The target is a pseudouridine synthase from Bacillales, a type of enzyme that converts uridine in RNA to pseudouridine. The binding site spreads across several of its strands and neighbouring loops, and the starting design is a helical minibinder of 93 residues.

Target sequence: MNHKFRYTVSEDGLTIETILQQKWKLGKKLIHDLRMQKAVSDKNGELLQWKSTLSKGDILVFKWEGDASNYLLSDQIPLYVAYEDEYLLIASKPRGVATHPNESGQNHTFMNTVQNYLANNGQKYGEHVHRIDEGTKGLVVIAKNPIVKGMLDRMLENKEIVRTYEVVVEGQVKNNHGTIRAAIGSDRHHPTRRRVSPSGQLAITHYEVVGRHPNFTKVHAILETGRTHQIRVHFAHLGHPIVGDDLYGAKKTPTKTYELHAFKVQFVHPITGEVIIVEDKKQ

Starting binder: MKRLIDKYRSIGGGPDGILALAKAKYILDNISNPEEKAKKLEKAKKKAMKVIEKEIERLKREGKLDEEELKEFEKVKKEVEEELKREIEKARQ

All structures and outcomes here are computed predictions rather than measurements, so real binding may differ.

The binder's Lys23 lies against target Val268 and hydrogen-bonds to the Gly273 backbone, while its Asn30 backbone bonds to the target's own Lys23. Tighter or looser binding after K23R+N30P? Much looser, by prediction. The candidate cannot be placed reliably on the target, leaving no contacts to interpret. Proline may disrupt the second helix, but either mutation could be responsible.

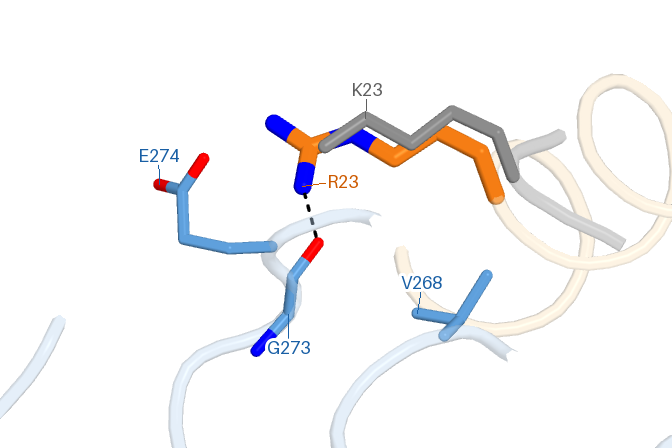
K23R, with the old side chain in gray, the new in orange, and target Val268, Gly273 and Glu274 in blue. Dashes in these pictures mark polar contacts in a single prediction; the discussion ignores those that don't recur across predictions.

Binder Arg9 touches target Lys159 and bonds to the backbones of Lys159 and Leu223, while binder Leu59 grazes target His177 and Glu208. Does R9M+L59V help the binder attach? Yes, it is predicted to attach better, and this becomes the current lead. Met9 rests against target Lys159 and Glu224, Val59 remains peripheral, and binder Asp6 gains a salt bridge to Lys159. Removing a positive charge beside that lysine may help, though neither mutation is tested alone.

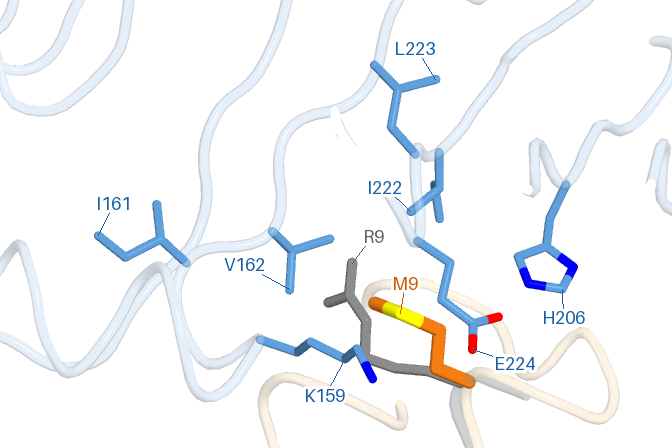
R9M among target Lys159, His206, Leu223 and Glu224.

Binder Lys2 leans on target Asn158, and binder Val59 hardly reaches target His177. Would you expect K2Q+V59N to destabilise the complex? No, predicted stability stays about the same, and the lead is unchanged. Gln2 adds a hydrogen bond to the Asn158 backbone, while Asn59 finds no lasting partner. An exposed hydrogen bond may gain little over bonding to water.

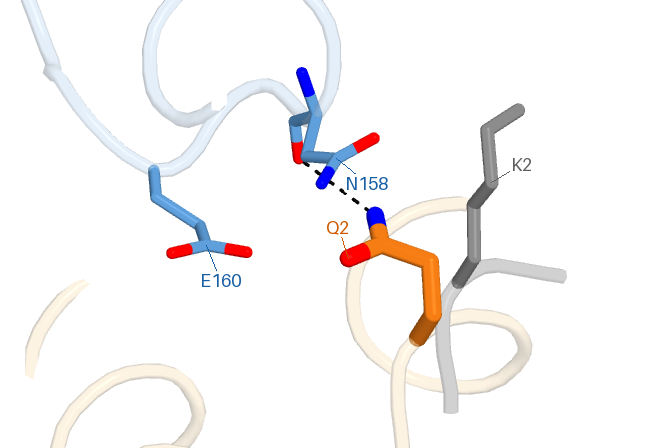
K2Q beside target Asn158 and Glu160.

Binder Ile18 sits against target Val162, and binder Glu69 brushes target His177. Does I18P+E69D enhance affinity over the current lead? No, predicted affinity is greatly diminished. Pro18 only skims target Lys159 and Val162, and Asp69 has no stable contact. A plausible cause is that proline both weakens a hydrophobic contact and interrupts the second helix's backbone hydrogen bonds.

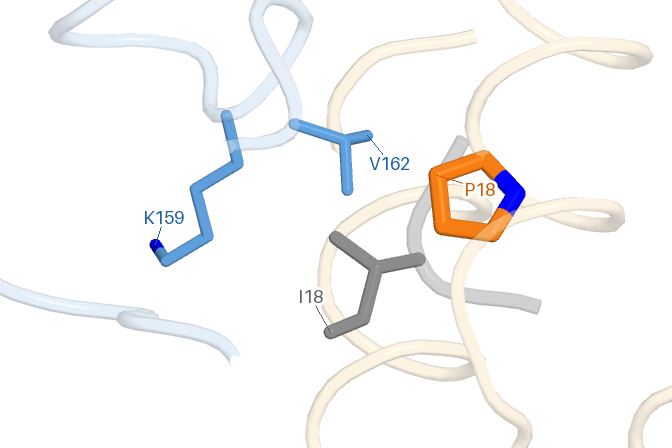
I18P near target Lys159 and Val162.

Binder Ala22 touches target Glu160, while binder Val59 still falls almost short of target His177. Tighter or looser after A22L+V59F? Tighter, as modelled, and both mutations join the current lead. Leu22 keeps the Glu160 contact, Phe59 settles against His177, and the binder's Gly12 backbone gains a bond to that histidine. The larger hydrophobic side chains probably fill spare room, though their contributions cannot be separated.

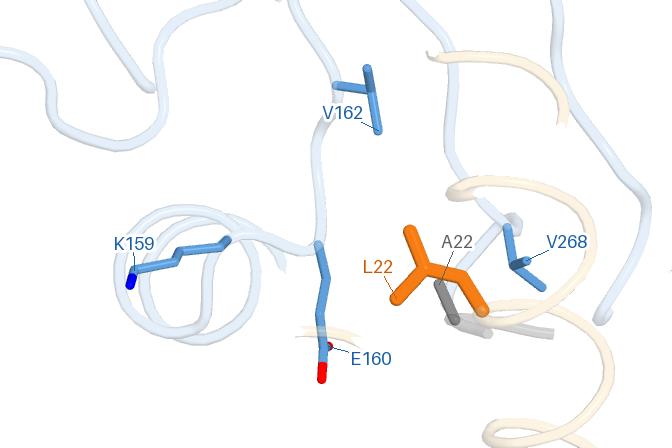
A22L among target Lys159, Glu160, Val162 and Val268.

The binder's Pro15 rests on target Ile222, and its Leu22 on target Glu160. Does it attach better after P15K+L22F? No, it is predicted to attach far less well. Both contacts survive and Phe22 also reaches target Lys159, but binder Met9, Gly12 and Asp16 lose their hydrogen bonds to target His206, His177 and Gln266, respectively. The added bulk may shift the binder out of position.

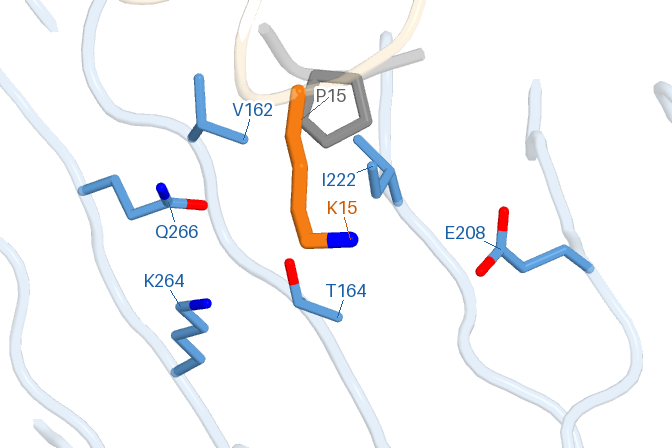
P15K near target Val162, Ile222, Lys264 and Gln266.

Binder Tyr26 lies over target Val268 and Gly273, and binder Phe59 against target His177. Should Y26H+F59Y destabilise the complex? No, computed stability is much the same, so the lead stays. Both new rings keep these contacts, and Tyr59 adds a hydrogen bond to target Glu208. These positions seem to accept more than one kind of aromatic ring.

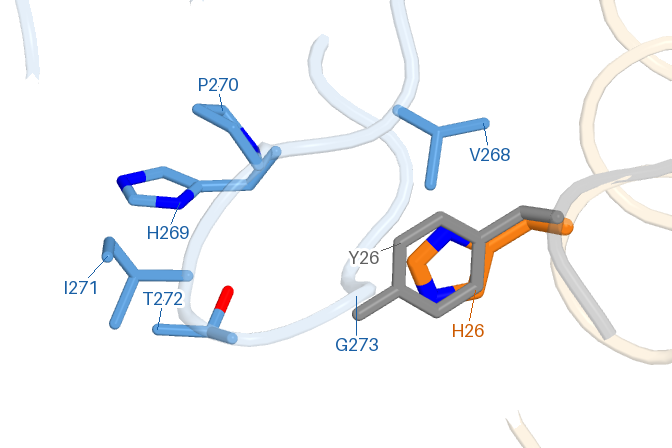
Y26H beside the target stretch from Val268 to Gly273.

Binder Pro15 contacts target Ile222, while binder Glu62 sits near another negative charge, target Glu208. Is affinity enhanced by P15F+E62Q? No, it drops sharply in the prediction. Gln62 removes the like-charge pairing, and Phe15 touches target Val162 as well as Ile222. Yet binder Met9, Gly12 and Asp16 again lose their hydrogen bonds. Seeing this with both lysine and phenylalanine suggests that position 15 has little room.

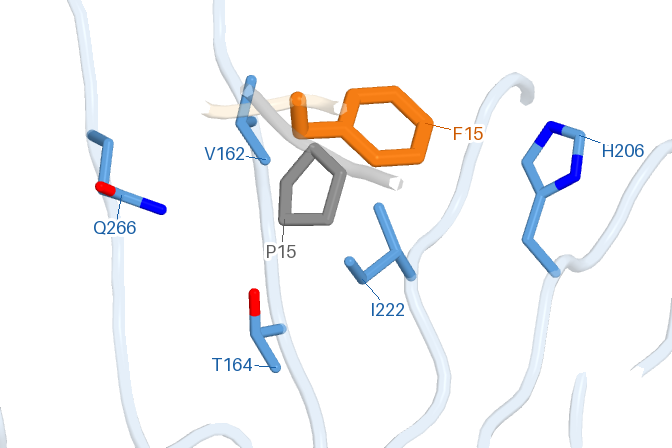
P15F among target Val162, Thr164, Ile222 and Gln266.

Binder Met9 lies along target Lys159 and Glu224, with binder Leu22 against target Glu160. Tighter or looser with M9Y+L22I? Neither, really: predicted binding is similar, and the lead holds. Tyr9 adds contact with target Ile222 and a bond to the Lys159 backbone, while Ile22 also reaches target Val268. The contacts do not explain why these additions bring no gain.

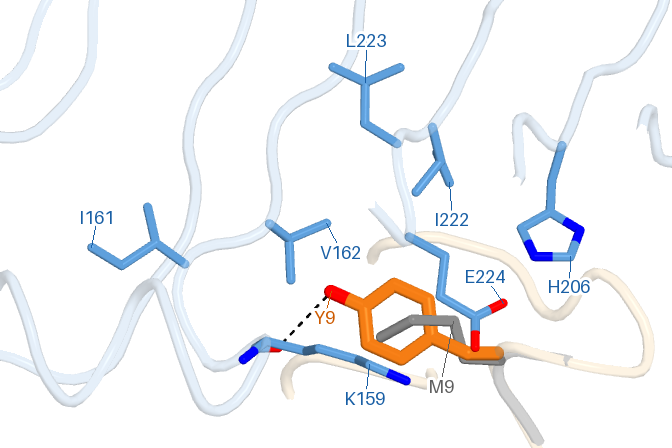
M9Y among target Lys159, His206, Ile222 and Glu224.

Binder Ile18 meets target Val162, and binder Glu36 forms a salt bridge with target Lys56 close to the target's like-charged Glu11. Does I18F+E36Y improve attachment? No, the binder is expected to attach less well. Phe18 still meets Val162, but Tyr36 makes only glancing contacts, and binder Met9 slips off target Lys159. Either the lost salt bridge or crowding at position 18 could account for this.

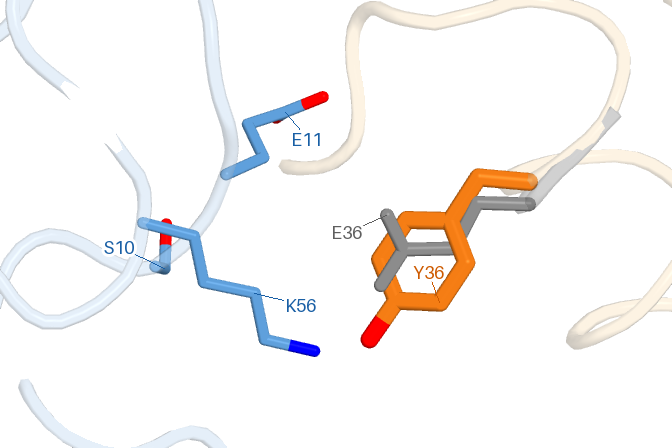
E36Y beside target Ser10, Glu11 and Lys56.

Binder Pro15 touches target Ile222, and its neighbour Asp16 hydrogen-bonds to target Gln266. Would P15S+D16R destabilise the complex? No, modelled stability is about equal, and the lead is kept. Ser15 now bonds to Gln266, which Arg16 only brushes. Serine may compensate for the lost aspartate bond, and its small size fits the idea of limited space here.

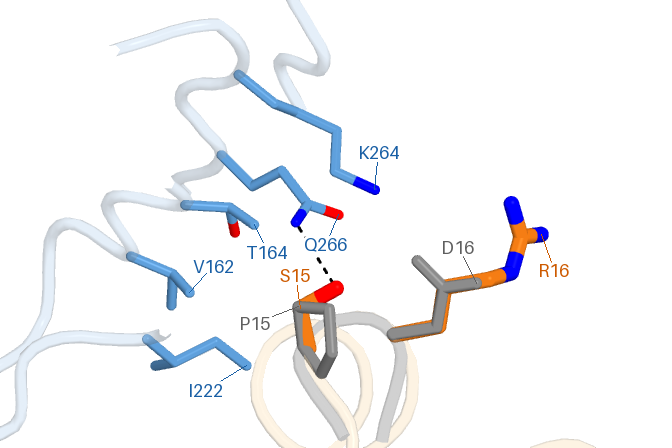
P15S+D16R near target Ile222, Lys264 and Gln266.

In the current lead, Asp6 only grazes target Lys159, while Leu19 nestles among target Gln266, Phe267, Val275 and Ile277. Does the D6N+L19Y candidate show enhanced affinity? No, computed affinity is far lower. Asn6 stays marginal and Tyr19 keeps the same neighbours, but binder Lys2 and Lys23 lose their bonds to the target backbone. This largely hydrophobic patch may be a poor fit for tyrosine's bulk and polar hydroxyl.

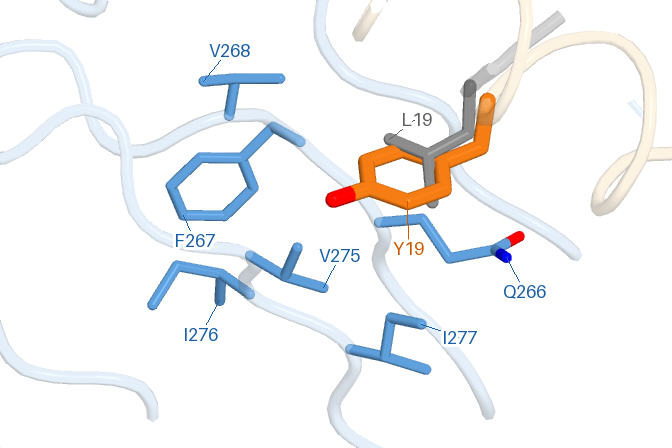
L19Y among target Gln266, Phe267, Val275 and Ile277.

Gly12, in a binder loop, bonds through its backbone to target His177, and binder Leu22 rests against target Glu160. Tighter or looser following G12L+L22S? Far looser, according to the prediction. Leu12 loses that bond and just brushes target His206, while Ser22 scarcely reaches target Glu160 and Val268. The loop may need glycine's flexibility, serine may leave a gap, or both.

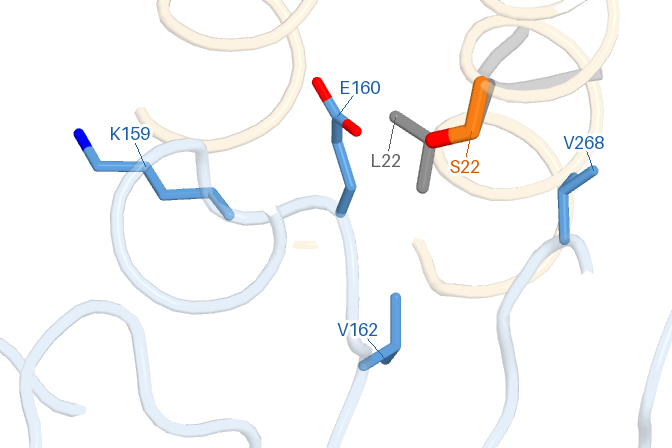
L22S near target Lys159, Glu160, Val162 and Val268.

Binder Lys25 forms a salt bridge with target Glu160. Lys64, in a binder loop, forms another with target Glu208, touches Asn176 and His177, and bonds to the Val209 backbone. Does K25R+K64A make the binder attach better? No, predicted attachment is about as before, and the lead stands. Arg25 preserves its bridge, Ala64 keeps only Asn176, and binder Leu65 picks up His177. The Lys64 contacts appear replaceable or of modest value.

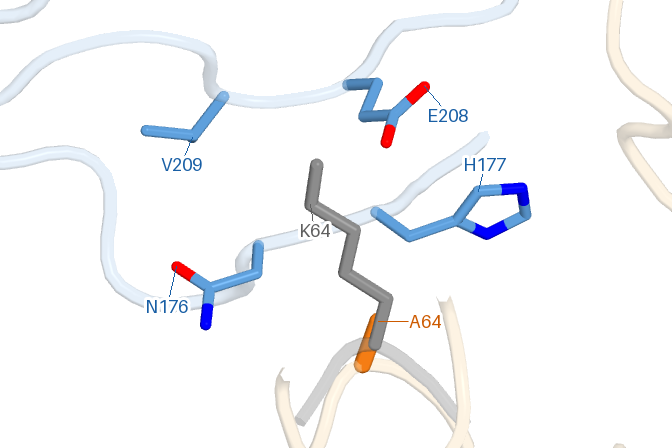
K64A beside target Asn176, His177, Glu208 and Val209.

Binder Met9 contacts target Lys159 and Glu224, while binder Lys23 lies across target Val268 and Val275 and bonds to the Gly273 backbone. Would you expect M9H+K23H to destabilise the complex? No, predicted stability is comparable, and neither mutation is kept. His9 touches target Ile222 and Glu224, and His23 retains both valines without the Gly273 bond, which suggests that bond is dispensable.

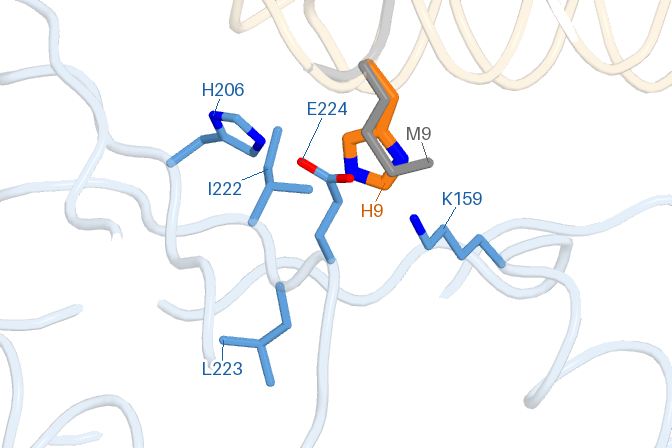
M9H among target Lys159, His206, Ile222 and Glu224.

The best design overall carries R9M+A22L+L59F, with position 59 reached by way of valine. It is predicted to bind far better than the starting design, and its interface is modelled with confidence.

Final binder: MKRLIDKYMSIGGGPDGILALLKAKYILDNISNPEEKAKKLEKAKKKAMKVIEKEIERFKREGKLDEEELKEFEKVKKEVEEELKREIEKARQ

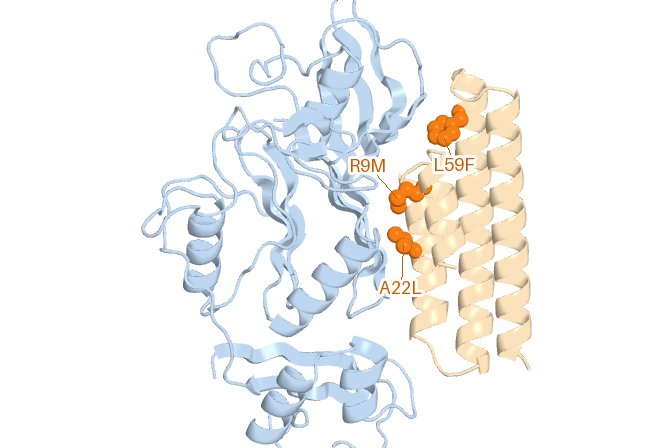
The final complex, with the target in pale blue, the binder in pale orange and the side chains changed by R9M+A22L+L59F as orange spheres.

The predictions favor an interface built around the binder's second helix. Ile18 and Leu19 supply aliphatic side chains for target Val162 and the patch around Phe267, Val275 and Ile277. Position 15 suits a compact proline or serine, 22 a leucine or isoleucine, 25 a positive charge facing target Glu160, and 26 an aromatic ring. On either side, they favor an uncharged residue at binder position 9 beside target Lys159, and an aromatic at 59 against target His177.

Because the mutations come in pairs, the cautions are inferences. The predictions argue against new prolines within the binder's second helix, bulk at 15, large rings at 18 or 19, a small polar residue at 22, and giving up Gly12 or the Glu36 salt bridge. They favor side chains that fit the available space while preserving the surrounding hydrogen bonds to target His177, His206 and Gln266.